The target is a TetR/AcrR family transcriptional regulator from Pseudomonadota.

Target sequence: MSSMPERPATSSVTRLSRPARQAQTREALLATARRLFIENGYGGTSIRDIAEQAGYSQGAFYSNFDSKEALLLELLRGHMQAEAEQLAVLVAPAQRSLEAILDDLQAWAGTLDSDVNWSMLSVELQLNAQRCETFAAAYRAIWQQHAQTLAQLIGQMFAQRGMRPPVANEAIASALMALVHGLALQRAATGTAATGQMVVIFLRGLLALAENSTT

Starting minibinder sequence: MSRIEELLEEFKSEKSSIESKKELLELLKLYSIKEQIAIVKKFAEENGVEDADTFVYDVLHMI

Computed backbone of the complex, before any changes:
Amino acid sequence: MSSMPERPATSSVTRLSRPARQAQTREALLATARRLFIENGYGGTSIRDIAEQAGYSQGAFYSNFDSKEALLLELLRGHMQAEAEQLAVLVAPAQRSLEAILDDLQAWAGTLDSDVNWSMLSVELQLNAQRCETFAAAYRAIWQQHAQTLAQLIGQMFAQRGMRPPVANEAIASALMALVHGLALQRAATGTAATGQMVVIFLRGLLALAENSTT
Amino acid sequence: MSRIEELLEEFKSEKSSIESKKELLELLKLYSIKEQIAIVKKFAEENGVEDADTFVYDVLHMI
């Protein structure tokens, strides 16, 4: 008497675990949102648009992000991190000549002139910071961390060559960030493509002043 | 076809996984920025990408 044991009831086995599925969903939502913000503007893109275009529900969006603003902050954080990583590779090797570094900086900054719409997204980020205190605080923290990272790279570049710049590294970092950002906004209006040249001219000016300071 | 060229073809065809994109960036990091631009631009020109400069931007600045 008694028949035992049952074949186990198998839940549906997916290719991905729950954490892996959520990571995949999160990345799809970020990539889709970036594209739509560039194509249609931040204000012109709804959470529904992002979810549907990524192949998910609005519920799936809210499982990953508290708001469209939270997603926008994550895009900013990723952008800043990628920029810092590229620049660190450029300046980190102590044996690189200054001219090789400046050549690569000019080439790298020149690629920013081919940005179709990132300049407009950066305006949306700044406008949102004016309208929301919680967003503004997070935005400032990300921006400040990026400026500090760039200041460290600038400091390494000058120190490795026995030079001291004429102003604090943080001021140089902030000025370069402002220069690149301002050129991007002007390019959206005028079509002028000169970011690589202007970054290098600025740095060469600083190097000329630094050489005078180290005598 | 080099591994970088295979990954660029996947990127051009919009078939890159997250893992493929990370691999491409790690392989490109072995080159200077100027060399990375040249590699990607040469691929774009040889494979009929209409706006090679935008393609270079998209590859180098992918998230």

Every structure and binding outcome here is a computed prediction, presumably a reasonable guess, but not a measurement.

Suppose we mutate the binder's lysine 29 to phenylalanine. Would it become a poorer binder?

Result: Yes, it is predicted to be far poorer, so the starting design stays. Lys29, on the binder's second helix, only grazes the target's Glu85 and Val89. The mutant cannot be placed reliably on the target, leaving no new contacts to explain the drop.

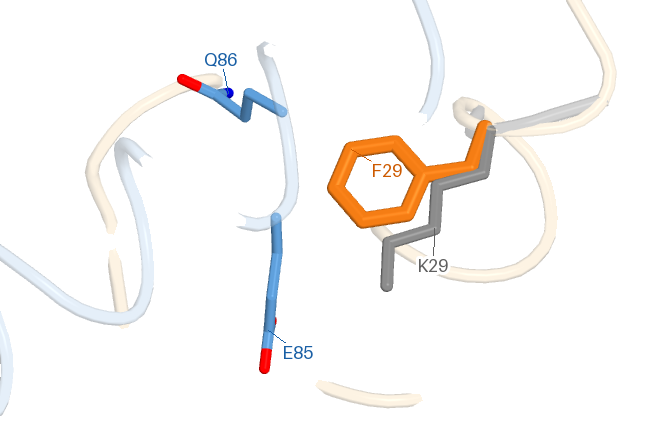
Lysine 29 to phenylalanine, overlaid on the earlier pose, with the old side chain gray, the new one orange and the target's Glu85 and Gln86 blue. The close-ups each come from a single predicted structure, whose polar contacts are dashed; the description keeps to bonds found in a majority of the models.

Should mutating the binder's isoleucine 63 to valine make it bind worse than the best design so far?

Result: No, it is predicted to bind better, and Val63 is carried forward. This is the binder's last residue, in a loop. Neither side chain keeps a consistent contact with the target, so the contacts do not explain the gain.

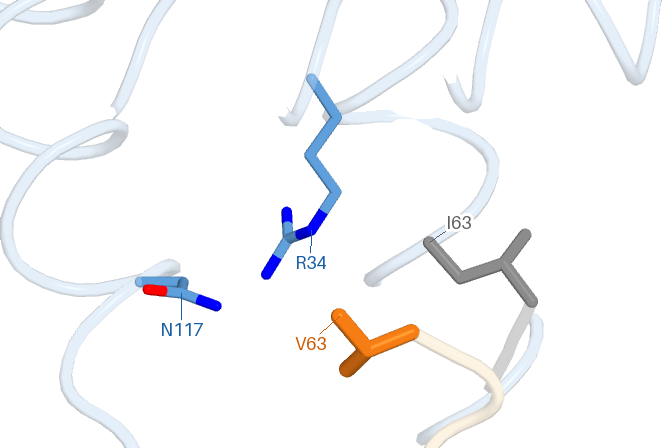
Isoleucine 63 to valine near the target's Arg34 and Asn117, with the old binder overlaid on the new pose.

Should we prioritize lysine 29 to aspartate when choosing which binders to make?

Result: No, predicted binding falls. In the best design so far, Lys29 rests against the target's Val89. Aspartate loses that contact, and the binder's Ile33 loses the target's Ala107. A short, negative side chain may be a poor match for a surface presenting both valine and glutamate.

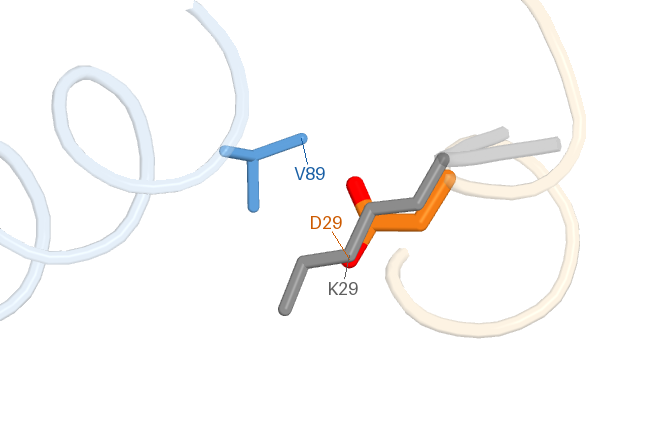
Lysine 29 to aspartate beside the target's Val89.

Suppose we change the binder's isoleucine 18 to proline. Would binding suffer?

Result: No, it is predicted to be about as good as before, and Ile18 stays. From the second helix, isoleucine lies against the target's Ala23 and Glu27, while proline keeps only Glu27. The Ala23 contact seems to matter little.

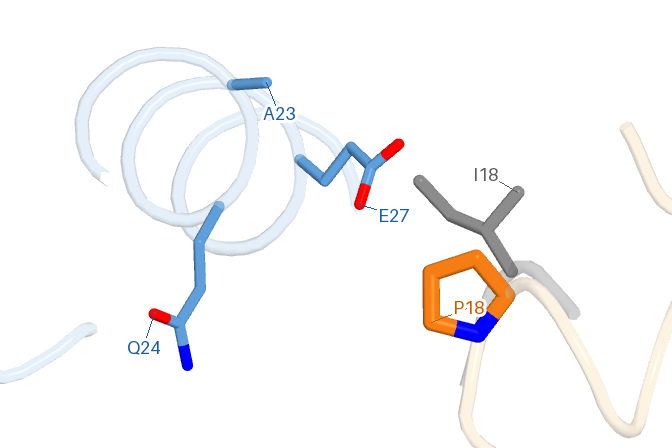
Isoleucine 18 to proline with the target's Ala23, Gln24 and Glu27.

With Val63 now in the binder, should the lysine 29 to phenylalanine mutant bind worse than the best design so far?

Result: Yes, far worse in the prediction, so it is dropped. Lys29 leans on the target's Val89, which might seem a natural partner for an aromatic ring. Yet the mutant again finds no convincing way to sit on the target.

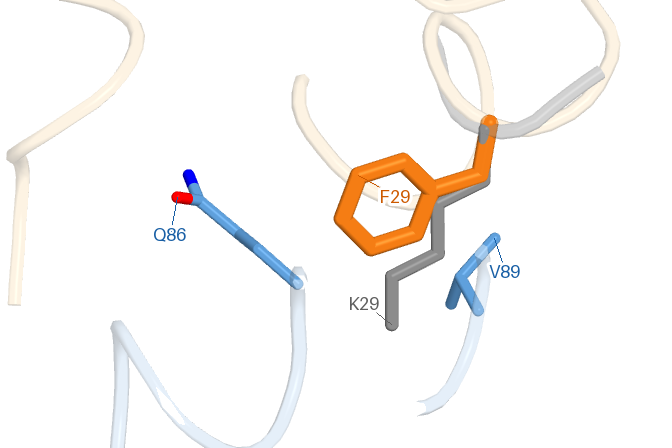
Lysine 29 to phenylalanine, overlaid on the earlier pose near the target's Gln86 and Val89.

Should we prioritize a binder combining lysine 21 to arginine, isoleucine 33 to methionine and isoleucine 37 to tyrosine?

Result: No, predicted binding falls sharply. Lys21, on the second helix, forms a salt bridge with the target's Glu27. On the third helix, Ile33 nestles against the target's Leu90, Asp104, Ala107 and Trp108, and Ile37 against its Ala107 and Thr111. The mutant has no dependable placement. Longer or bulkier side chains may crowd this patch, but no single mutation can be blamed.

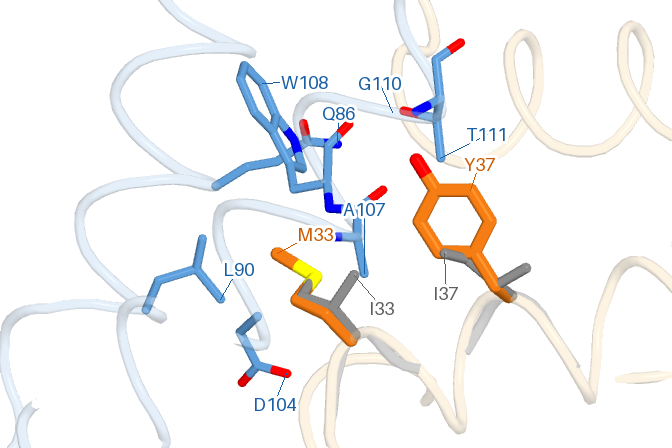
Isoleucine 33 to methionine and isoleucine 37 to tyrosine, overlaid on the earlier pose near the target's Leu90, Ala107, Trp108 and Thr111.

Suppose the binder carries serine 32 to alanine, lysine 34 to glutamate and isoleucine 37 to leucine. Would it be a poorer binder?

Result: Yes, a far poorer one is predicted, and none of the mutations is kept. The loop residue Ser32 skims the target's Asp104. On the third helix, Lys34 forms a salt bridge with the target's Asp103, and Ile37 covers its Ala107 and Thr111. The mutant's position on the target is uncertain. Repulsion between Glu34 and the target's aspartates is plausible, though the other mutations may contribute.

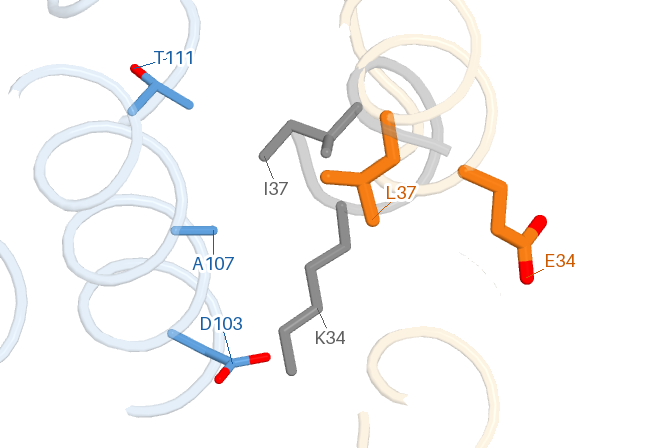
Isoleucine 37 to leucine and lysine 34 to glutamate, overlaid on the earlier pose near the target's Asp103, Ala107 and Thr111.

Should a binder with lysine 21 to phenylalanine bind worse than the best design so far?

Result: Yes, it is expected to bind far worse, so Lys21 stays. An uncharged ring cannot replace lysine's salt bridge to the target's Glu27. That loss may explain the drop, although there is no trustworthy model of the mutant complex to check.

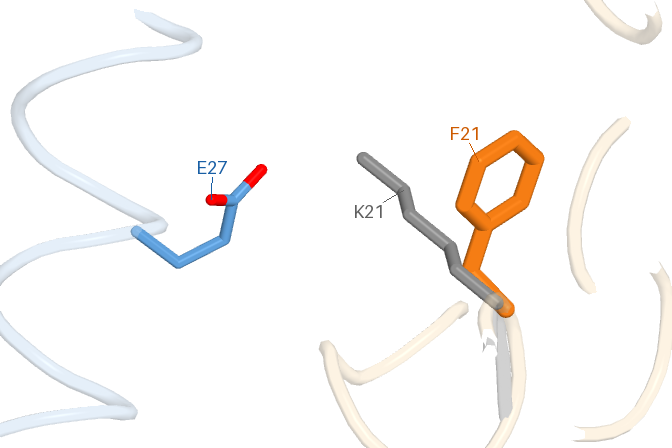
Lysine 21 to phenylalanine, overlaid on the earlier pose beside the target's Glu27.

Is a binder with leucine 25 to lysine, lysine 29 to phenylalanine and leucine 30 to glutamine worth prioritizing?

Result: Yes, predicted binding rises, and all three second-helix mutations are carried forward. Leu25 has no lasting target contact, whereas Lys25 forms a salt bridge with the target's Glu85. Lys29 meets only the target's Val89, while Phe29 spreads across Glu85, Gln86 and Val89. Neither residue at position 30 engages the target consistently.

Elsewhere, the binder's Lys34 trades its salt bridge with the target's Asp103 for a backbone hydrogen bond to Asp104. The binder's Gln36 gains a hydrogen bond to the target's Gln86, and Ile33 loses the target's Ala107. Since Phe29 fares badly alone, its effect appears to depend on its neighbors. Perhaps Lys25 replaces the positive charge removed near the target's Glu85, but no mutant isolates this.

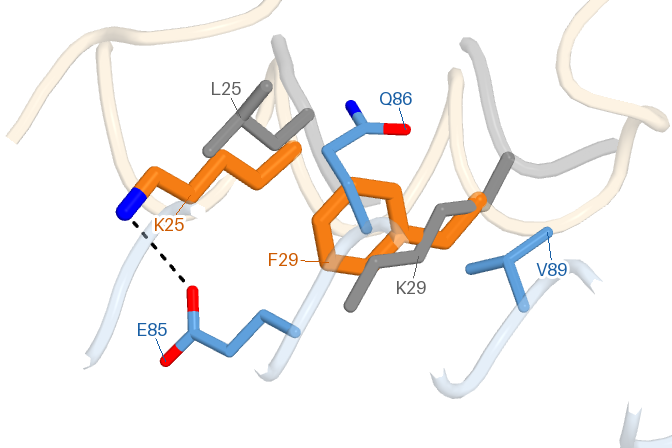
Lysine 29 to phenylalanine and leucine 25 to lysine with the target's Glu85, Gln86 and Val89.

Suppose we mutate the binder's lysine 34 to histidine. Would binding weaken?

Result: No, it is predicted to strengthen, and His34 is carried forward. Lys34 touches the target's Asp104 and makes a backbone hydrogen bond to it. His34 instead hydrogen bonds to the target's Asp103 and rests on Ala107. A compact polar ring may suit this boundary between acidic and nonpolar surface, even though the binder's Ile33 and Gln36 lose hydrogen bonds to the target's Asp104 and Gln86, respectively.

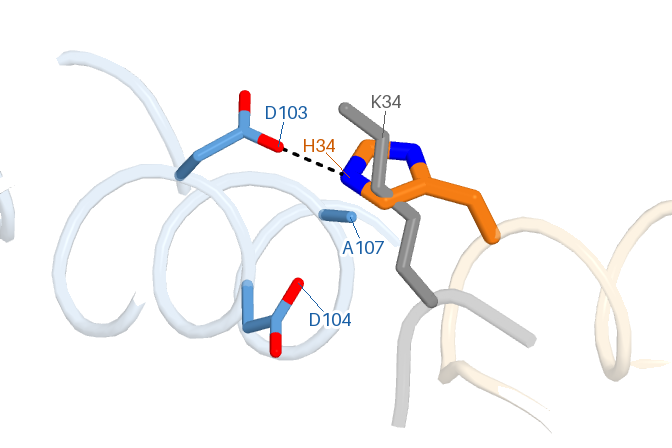
Lysine 34 to histidine with the target's Asp103, Asp104 and Ala107.

Should we expect valine 63 to methionine to leave the binder weaker than the best design so far?

Result: No, predicted binding is about the same, and Val63 stays. By now, this valine sits against the target's Gly78. Methionine only brushes Gly78 and Ala82, so its extra length seems to add little.

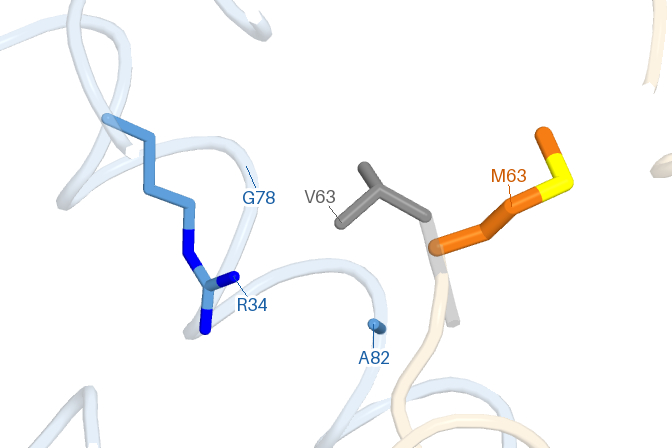
Valine 63 to methionine with the target's Arg34, Gly78 and Ala82.

Should a binder with histidine 34 to glutamate be a priority?

Result: No, predicted binding falls. Glutamate gives up histidine's hydrogen bond to the target's Asp103 and only lightly meets Asp104 and Ala107. The binder's Ile33 regains its backbone hydrogen bond to the target's Asp104 and its contact with Ala107, apparently without compensating. Negative charge is probably unwelcome beside these aspartates.

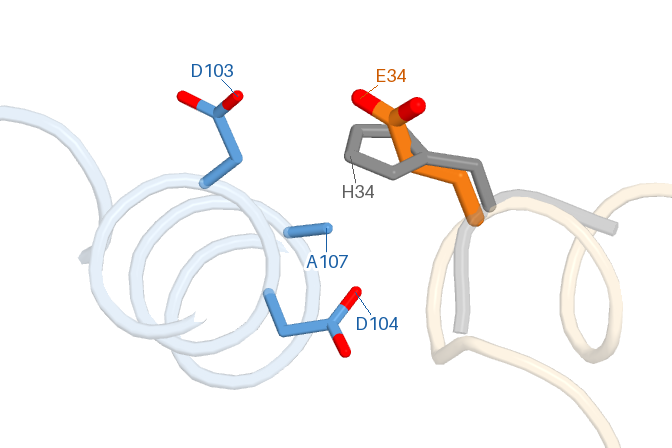
Histidine 34 to glutamate with the target's Asp103, Asp104 and Ala107.

Suppose we change the binder's aspartate 53 to threonine. Would that make a poorer binder?

Result: Yes, far poorer by prediction, so Asp53 stays. It lies on the fourth helix and hardly reaches the target's Ser114, yet the mutant has no reliable bound arrangement. Such a faint contact does not explain so large a loss.

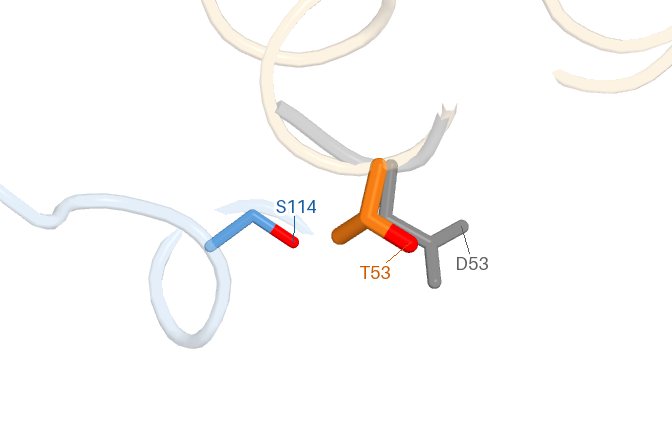
Aspartate 53 to threonine, overlaid on the earlier pose near the target's Ser114.

Should a binder with glutamate 23 to lysine, histidine 34 to lysine and valine 63 to leucine bind worse than the best design so far?

Result: Yes, it is predicted to bind far worse and is set aside. Position 23, on the second helix, has no regular target partner before or after, and Leu63 keeps valine's contact with the target's Gly78. Lys34 touches the target's Asp103 and Asp104, with a backbone hydrogen bond to the latter, but lacks histidine's hydrogen bond to Asp103 and contact with Ala107. The binder's Gln36 regains its hydrogen bond to the target's Gln86. Losing His34 probably contributes, given the earlier direct comparison, but may not explain the whole drop.

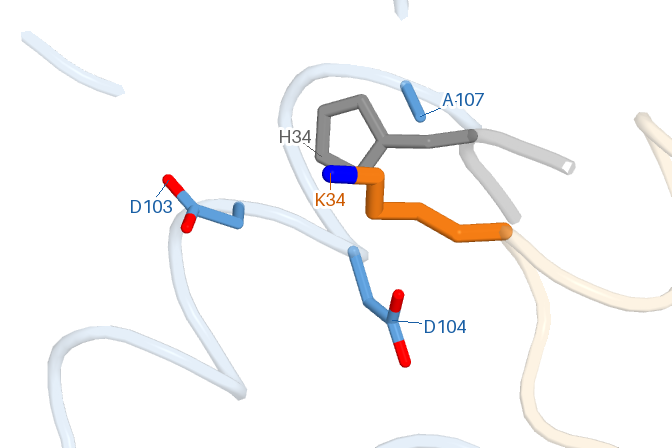
Histidine 34 to lysine with the target's Asp103, Asp104 and Ala107.

Should we prioritize mutating the binder's tyrosine 57 to arginine?

Result: No, predicted binding falls steeply. Tyr57, on the fourth helix, lies across the target's Leu112, Ser114 and Asp115. Arginine forms a salt bridge with Asp115, but loses the other contacts and brings its positive charge close to the target's Arg34. Lost packing and repulsion likely outweigh the new bridge.

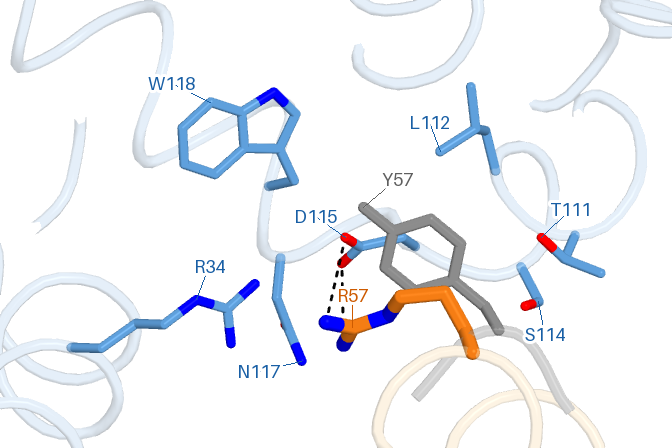
Tyrosine 57 to arginine with the target's Arg34, Leu112, Ser114 and Asp115.

Suppose the binder carries glutamate 14 to methionine, aspartate 53 to glutamate and tyrosine 57 to phenylalanine. Would it bind less well?

Result: Yes, predicted binding is weaker, and the mutations are not kept. In a binder loop, Met14 still touches the target's Arg35 but cannot make Glu14's salt bridge to it. Glu53, like Asp53, only grazes the target's Ser114. Phe57 keeps tyrosine's contacts and adds the target's Trp118. The lost salt bridge is a plausible cause, but the three effects cannot be separated.

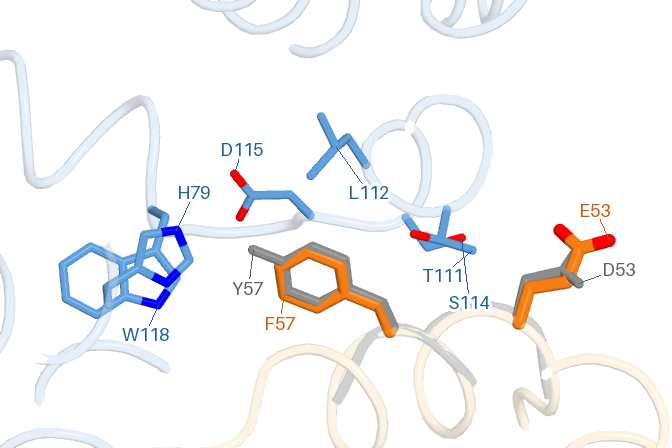
Tyrosine 57 to phenylalanine and aspartate 53 to glutamate with the target's Leu112, Ser114, Asp115 and Trp118.

The best design overall carries leucine 25 to lysine, lysine 29 to phenylalanine, leucine 30 to glutamine, lysine 34 to histidine and isoleucine 63 to valine. It is predicted to bind far better than the start, with a confidently modelled interface.

Final sequence: MSRIEELLEEFKSEKSSIESKKELKELLFQYSIHEQIAIVKKFAEENGVEDADTFVYDVLHMV

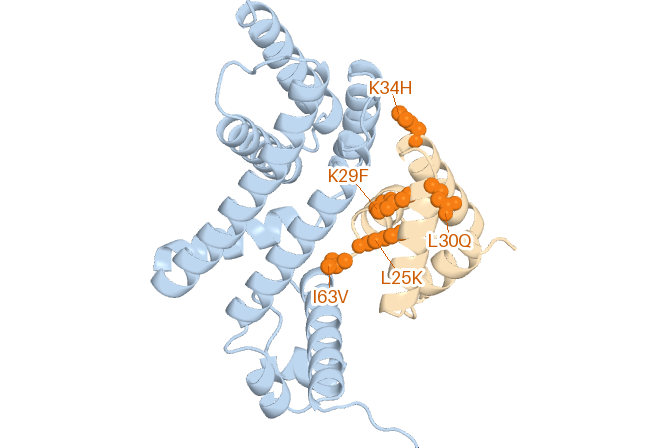
The final complex, with the target pale blue, the binder pale orange and side chains that differ from the start as orange spheres.

The predictions favor a binder that covers this target's nonpolar surface. Binder Ile33 and Ile37 supply branched side chains for the target's Leu90, Ala107, Trp108 and Thr111, and Tyr57 lays an aromatic ring against its Leu112, Ser114 and Asp115. Although never varied, binder His61 touches the target's Trp108 and hydrogen bonds to Thr111, and binder Leu60 makes a backbone hydrogen bond to the target's Gln86.

Around that core, they favor complementary polar residues: binder His34 for the target's Asp103, Glu14 for its Arg35 and Lys25 for its Glu85. Binder Phe29, against the target's Gln86 and Val89, is favored only in the combination with Lys25 and Gln30. Position 63 does about equally well with valine or methionine, as does position 18 with isoleucine or proline.

On the binder, the predictions argue against acidic residues at 29 or 34, phenylalanine alone at 29 and arginine at 57. They also favor leaving Lys21 and Asp53 in place: neither is a main contact in the final interface, yet the single mutation tried at each brings a large predicted loss.